# Design review: a minibinder against a DUF309 domain-containing protein

The target is a DUF309 domain-containing protein from a Planctomycetota bacterium, and the starting design is a helical minibinder of 89 residues.

Target sequence: MGDGGDFIGLPDTVLWQRALKFYRAHDWFMVHEVLEVLWKRSSGNDAEFYQAFLQAAVSLYHYANANFSGARTLAKSAISRFADLPAGFHGVDVHGFLNQFEALMSPIINGVQGLRPLDASMAPKIQAP

Starting design: MSIEELMKLLAEVVEKDPEKRIKVMREIAEEMAKGPPEEKKKEAKKAIEMIKKNPELKKYFSNPNSSRGVFLFGVLTEEEFKKLLEEDQ

Predicted structure:
Amino acid sequence: MGDGGDFIGLPDTVLWQRALKFYRAHDWFMVHEVLEVLWKRSSGNDAEFYQAFLQAAVSLYHYANANFSGARTLAKSAISRFADLPAGFHGVDVHGFLNQFEALMSPIINGVQGLRPLDASMAPKIQAP
Amino acid sequence: MSIEELMKLLAEVVEKDPEKRIKVMREIAEEMAKGPPEEKKKEAKKAIEMIKKNPELKKYFSNPNSSRGVFLFGVLTEEEFKKLLEEDQ
Repeated sequence: MGDGGDFIGLPDTVLWQRALKFYRAHDWFMVHEVLEVLWKRSSGNDAEFYQAFLQAAVSLYHYANANFSGARTLAKSAISRFADLPAGFHGVDVHGFLNQFEALMSPIINGVQGLRPLDASMAPKIQAP
Repeated sequence: MSIEELMKLLAEVVEKDPEKRIKVMREIAEEMAKGPPEEKKKEAKKAIEMIKKNPELKKYFSNPNSSRGVFLFGVLTEEEFKKLLEEDQ
């Protein structure tokens, strides 16, 4: 499973469930890999939905590695994309996630000094079936 | 392995072996995370030079619907990454 098999041949619903599993395991790299496949083959709000979560995951990755400048840029982009999506989409509480993510990233966005790298347990929860 | 060695491996597998590609990319990400971000900027720039010289890597990292460069080399801004990638004249 973690060996990175061919994702392209899998249905969108299977890939989204894998992205959720990786997200909950705090494997930001694999979230990026799976969501990139979904993003590339989708359009409209579907593409925006996958891209928003992809950017959030990459932001969390950089936050976890003390790259606060990189995390800030991606966080601002992700927040903007989530705000433009419906509050609930594909059974996911999108604006609930946005609110948690915005609160978490607020110190980085505001340039607070002396921040510690992200503790993975602080990652926002994705409410989805 | 060094970033240079990992980028050479990535070039060999990027279009041929998705399983190995993912493993090599994870190793690149881990190497880029080993130390302060400021110390990794030179390595990121060297990797971009390797990307520019290798057609398969350039195709892979220049995809406009991809965040691969920002993930691996996020010590640089997205604007800086794109600018350096296009400077090939």

Every structure and effect described here comes from computational prediction, not measurement.

Two binder helices make most of the contacts. On helix 2, Ile22, Met25 and Arg26 gather around target Phe29, while Arg21 and Arg26 form salt bridges with target Glu33 and Asp27, respectively. On helix 5, Phe71 sits among target Trp28, Phe29, His32, Val58 and Tyr61, and Arg68 pairs with target Glu36.

## Binder helices 2 and 3

The first trial changes binder Pro37 to Met in helix 3, where the proline rests against target Asn67. The prediction is that this is probably a worse binder. Methionine only grazes target Ala66, so a compact contact appears to be traded for a flexible chain with little to hold.

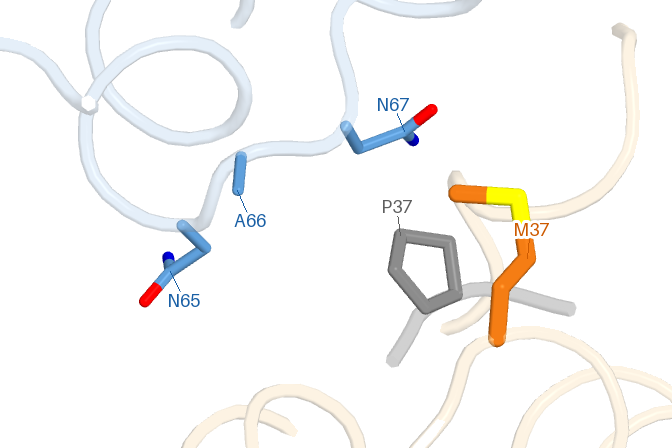
Binder Pro37 to Met, with the old side chain gray, the new one orange, and target Asn65, Ala66 and Asn67 blue. Throughout, dashed lines are the polar contacts of just the one model drawn; some don't hold up in repeat predictions, and the text doesn't count them.

Binder Ile22 to Tyr replaces a helix 2 residue lying against target Gly4 and Phe29. Relative to the working design, still the starting sequence, the predicted interaction is far weaker. No reliable pose emerges, so a poor fit for the large ring is only a guess.

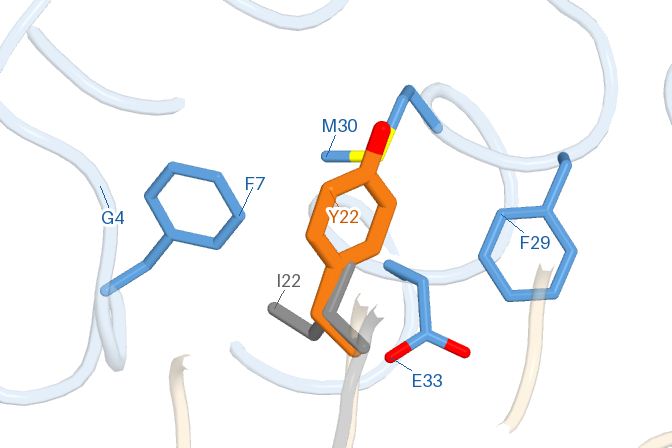
Binder Ile22 to Tyr, with target Gly4, Phe7, Phe29, Met30 and Glu33.

One turn along, binder Met25 to Ile alters another contact with target Phe29. With this substitution present, the binder's hold is expected to loosen. Isoleucine still meets that ring, but binder Phe71 loses target Trp28, suggesting that the branched side chain disturbs neighboring packing.

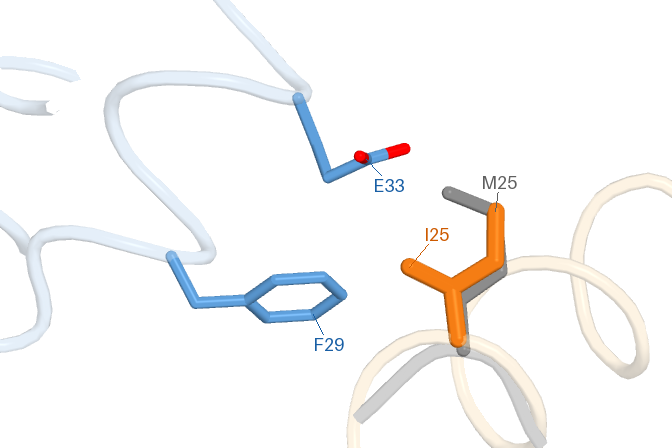
Binder Met25 to Ile, beside target Phe29 and Glu33.

Binder Glu19 to Ala shortens a helix 2 residue that only brushes target Asp3 and Gly4. The modelled result is probably a worse binder. Alanine makes no lasting contact, and binder Ile22 loses target Gly4. The glutamate may help position the target's N-terminal loop.

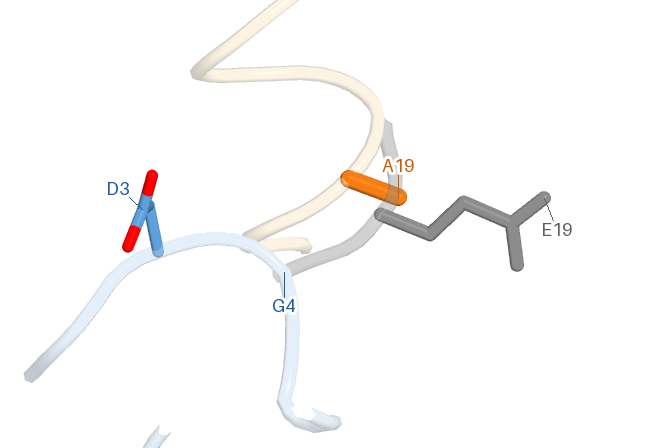
Binder Glu19 to Ala, near target Asp3 and Gly4.

Binder Ala29 to Val enlarges a helix 2 residue that has a backbone hydrogen bond to target Tyr61. Compared with the working design, the computed interaction is weaker. Valine leans on the tyrosine in place of that bond, and the links from binder Pro37 to target Asn67 and binder Ser67 to target His32 disappear. Its bulk may prevent close approach.

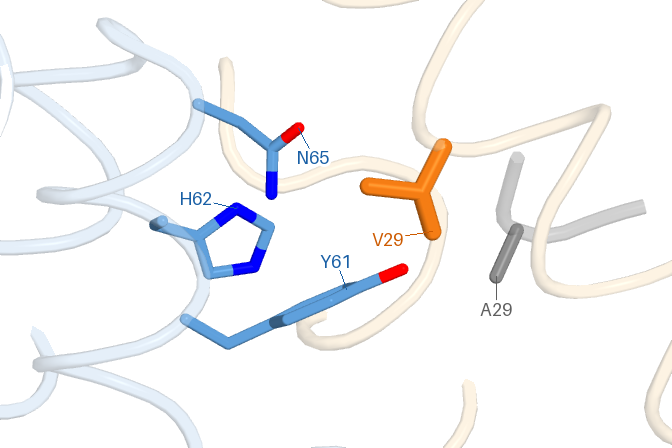
Binder Ala29 to Val, with target Tyr61, His62 and Asn65.

Farther along helix 2, binder Ala33 to Leu changes a residue touching target Asn65. Provided leucine is there, the grip is predicted to loosen. That contact persists and others appear elsewhere, but binder Ala29 and Ser67 lose hydrogen bonds to target Tyr61 and His32, and binder Pro37 leaves target Asn67. A bulky, purely nonpolar group may suit this polar patch poorly.

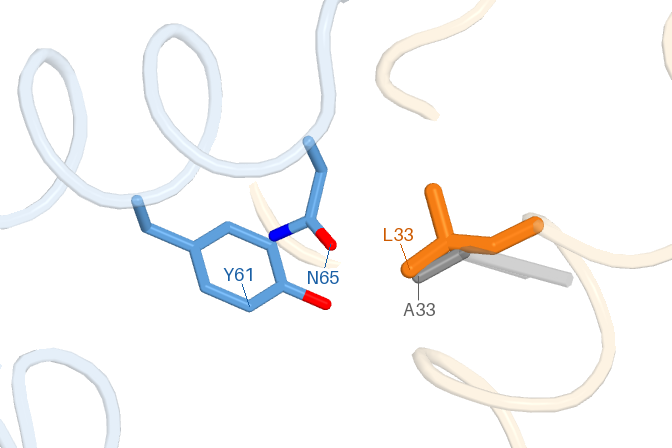
Binder Ala33 to Leu, beside target Tyr61 and Asn65.

Binder Ile22 to Asn puts an amide where isoleucine meets target Gly4 and Phe29. This is predicted to be a much worse binder. Asparagine still reaches the phenylalanine, but the pose shifts and binder Arg68 picks up target His32 and Glu33. A polar group probably cannot reproduce isoleucine's snug hydrophobic fit.

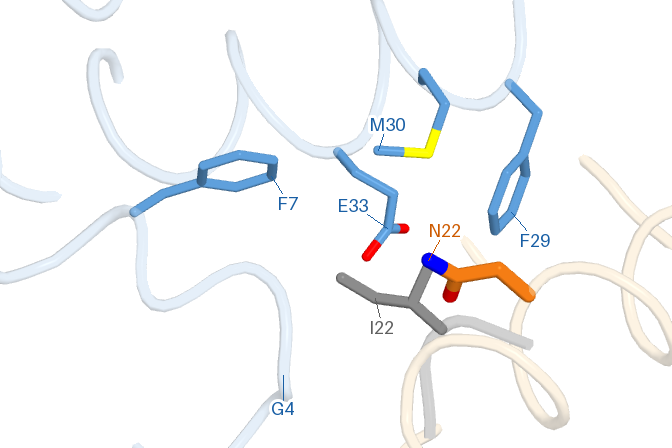
Binder Ile22 to Asn, with target Gly4, Phe7, Phe29, Met30 and Glu33.

Binder Ala33 to Gln revisits the alanine beside target Asn65. Relative to the working design, it makes the predicted interaction stronger. Glutamine lies against target Tyr61 and Asn65 and hydrogen bonds to target Asn67, while binder Lys40 gains bonds to target Asn67 and the backbone of target Asn65. Binder Pro37 and Gly74 give up their links to target Asn67. Since leucine did not help, the amide's hydrogen bonding is the likely advantage. Gln33 joins the working design.

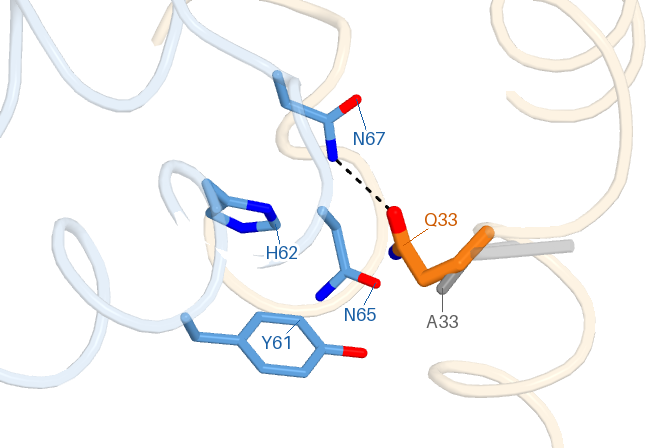
Binder Ala33 to Gln, with target Tyr61, His62, Asn65 and Asn67.

## Binder helix 5 and its flanking loops

Binder Gly74 to Gln adds a side chain in the loop after helix 5, where glycine now only skims target His62, Asn67 and Gly70. With glutamine present, the hold is expected to loosen sharply. The modelled placement is too uncertain to interpret, though the site may need glycine's small size or backbone freedom.

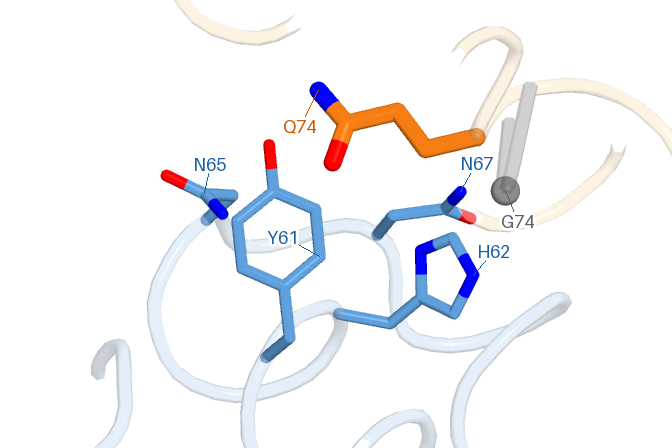
Binder Gly74 to Gln, near target Tyr61, His62, Asn65 and Asn67.

Binder Gly74 to Leu places a hydrophobic group at the same lightly touching position. The prediction points to a much worse binder. Leucine reaches target Tyr61, His62 and Asn65, but binder Ala29, Gln33 and Lys40 each lose a contact with that patch. A side chain here apparently crowds out more useful interactions.

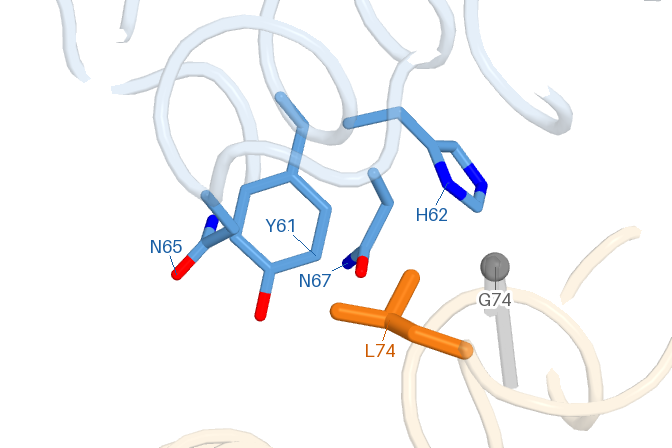
Binder Gly74 to Leu, near target Tyr61, His62, Asn65 and Asn67.

In the loop before helix 5, binder Asn65 to His changes a residue resting on target Trp39. Against the working design, the computed interaction is neither clearly stronger nor weaker, and the substitution is not kept. Histidine only brushes target Glu36, Trp39 and Lys40, which suggests that the asparagine's packing contributes little.

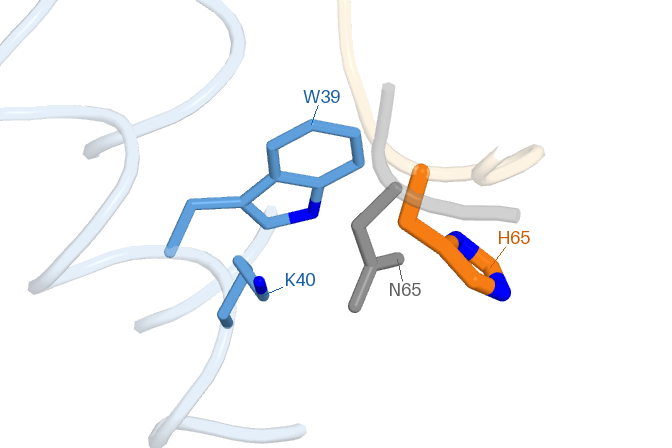
Binder Asn65 to His, beside target Trp39 and Lys40.

Binder Arg68 to Phe replaces the helix 5 residue that lies along target Glu36 and forms a salt bridge with it, near the like charge of target Lys40. Provided phenylalanine is present, the hold is predicted to loosen greatly. The ring touches target Phe29, His32, Glu33 and Glu36, but the salt bridge is gone, as is binder Lys40's bond to target Asn65. Extra packing seems a poor exchange for positive charge beside two glutamates.

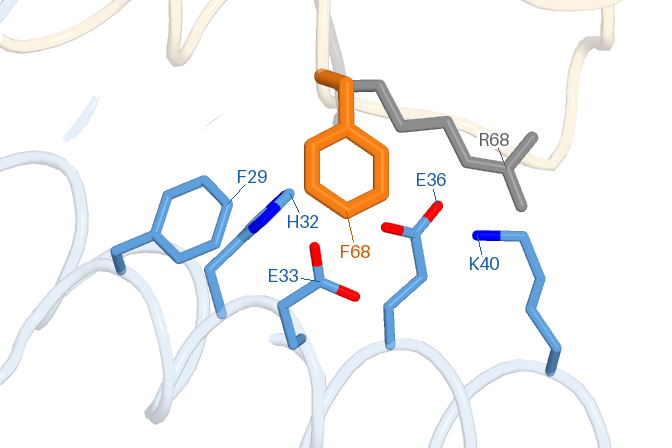
Binder Arg68 to Phe, with target Phe29, His32, Glu33, Glu36 and Lys40.

Binder Val75 to Leu lengthens a loop residue in marginal contact with target Asn67. As modelled, this is probably a far worse binder. Leucine's own contact is just as faint, yet binder Gln33 loses target Tyr61 and binder Lys40 loses its bonds to target Asn65 and Asn67. The harm looks indirect, passing through the neighboring polar network.

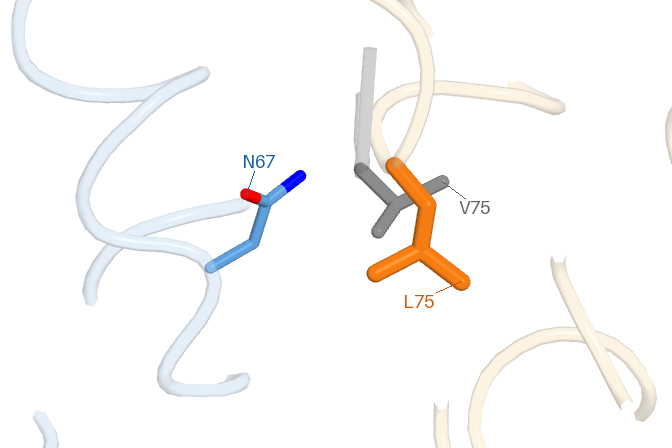
Binder Val75 to Leu, near target Asn67.

Binder Asn65 to Pro returns to the loop residue on target Trp39. Relative to the working design, the predicted interaction is stronger. Proline keeps the tryptophan contact, and binder Pro18 now meets target Gly5. Proline often stacks well on aromatic rings and also stiffens loops, either of which could explain why it helps where histidine does not. Pro65 is carried forward with Gln33.

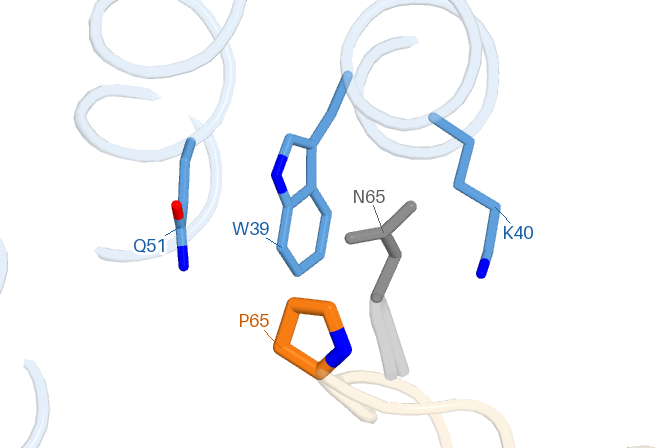
Binder Asn65 to Pro, with target Trp39, Lys40 and Gln51.

## The hydrophobic patch around target Phe29

Binder Ile22 to Met puts an unbranched chain at the helix 2 position now touching target Gly5 and Phe29. With methionine in place, the hold is expected to loosen markedly. It reaches target Phe29, Met30 and Glu33, but binder Arg21 loses its salt bridge to that glutamate, binder Ala29 its bond to target Tyr61, and binder Pro18 its contact with target Gly5. Taken with tyrosine and asparagine, this suggests that isoleucine's shape matters as well as its hydrophobicity.

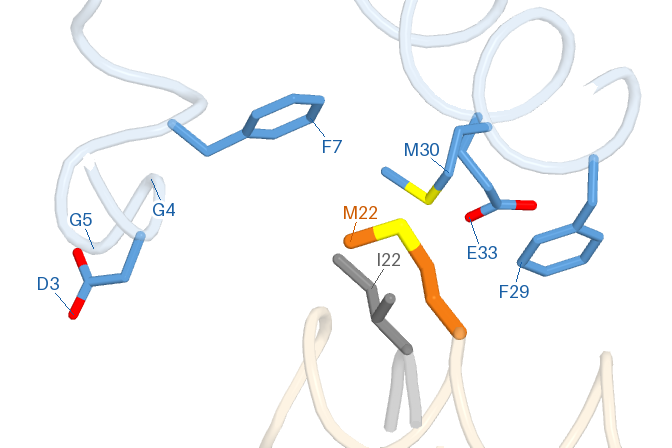
Binder Ile22 to Met, with target residues including Gly5, Phe29, Met30 and Glu33.

Binder Phe71 to Tyr adds a hydroxyl to the helix 5 residue that nestles among target Trp28, Phe29, His32, Val58 and Tyr61 and has a backbone hydrogen bond to target His62. The prediction is a much worse binder. Tyrosine retains only target Phe29, Val58 and Tyr61, and binder Gln33 and Lys40 also lose contacts. The pocket probably lacks room or a partner for the hydroxyl.

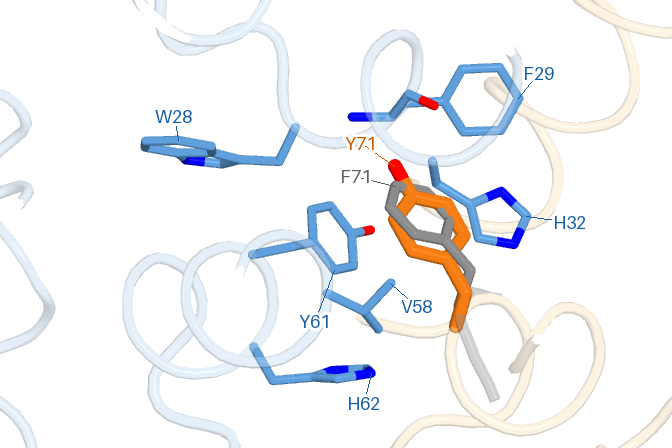
Binder Phe71 to Tyr, among target Trp28, Phe29, His32, Val58, Tyr61 and His62.

## The interface as a whole

The best design carries Ala33 to Gln and Asn65 to Pro. It is predicted to bind far better than the start, with a confidently modelled interface.

Final design: MSIEELMKLLAEVVEKDPEKRIKVMREIAEEMQKGPPEEKKKEAKKAIEMIKKNPELKKYFSNPPSSRGVFLFGVLTEEEFKKLLEEDQ

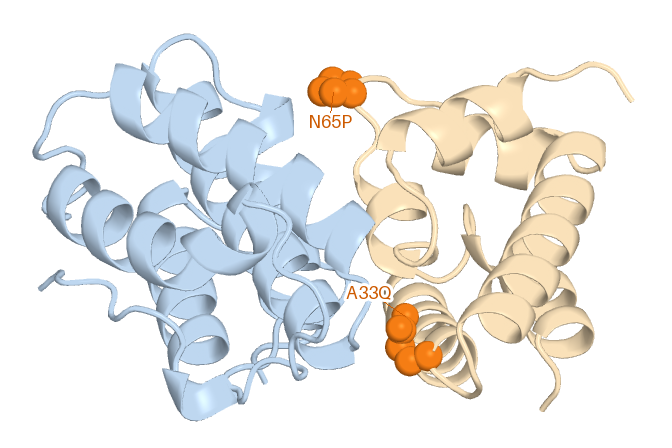
The final complex, with the target pale blue, the binder pale orange and the side chains changed by Ala33 to Gln and Asn65 to Pro as orange spheres.

The predictions favor closely fitted hydrophobic side chains around target Phe29: binder Ile22, Met25 and Phe71. Beside them, they favor binder Arg68 opposite target Glu36. Binder Arg21 and Arg26 also form salt bridges, and binder Ser67 and Val70 add hydrogen bonds, though these positions are untested. At the edges, the preferred choices are binder Gln33, working with binder Lys40 at target Asn65 and Asn67, and binder Pro65 on target Trp39.

They disfavor added bulk at binder Ala29, Gly74 and Val75, a hydroxyl on binder Phe71, and trimming binder Glu19 to alanine. Light contact does not mean that a position is free to change, and new packing tends to lower predicted binding when it displaces existing hydrogen bonds or salt bridges.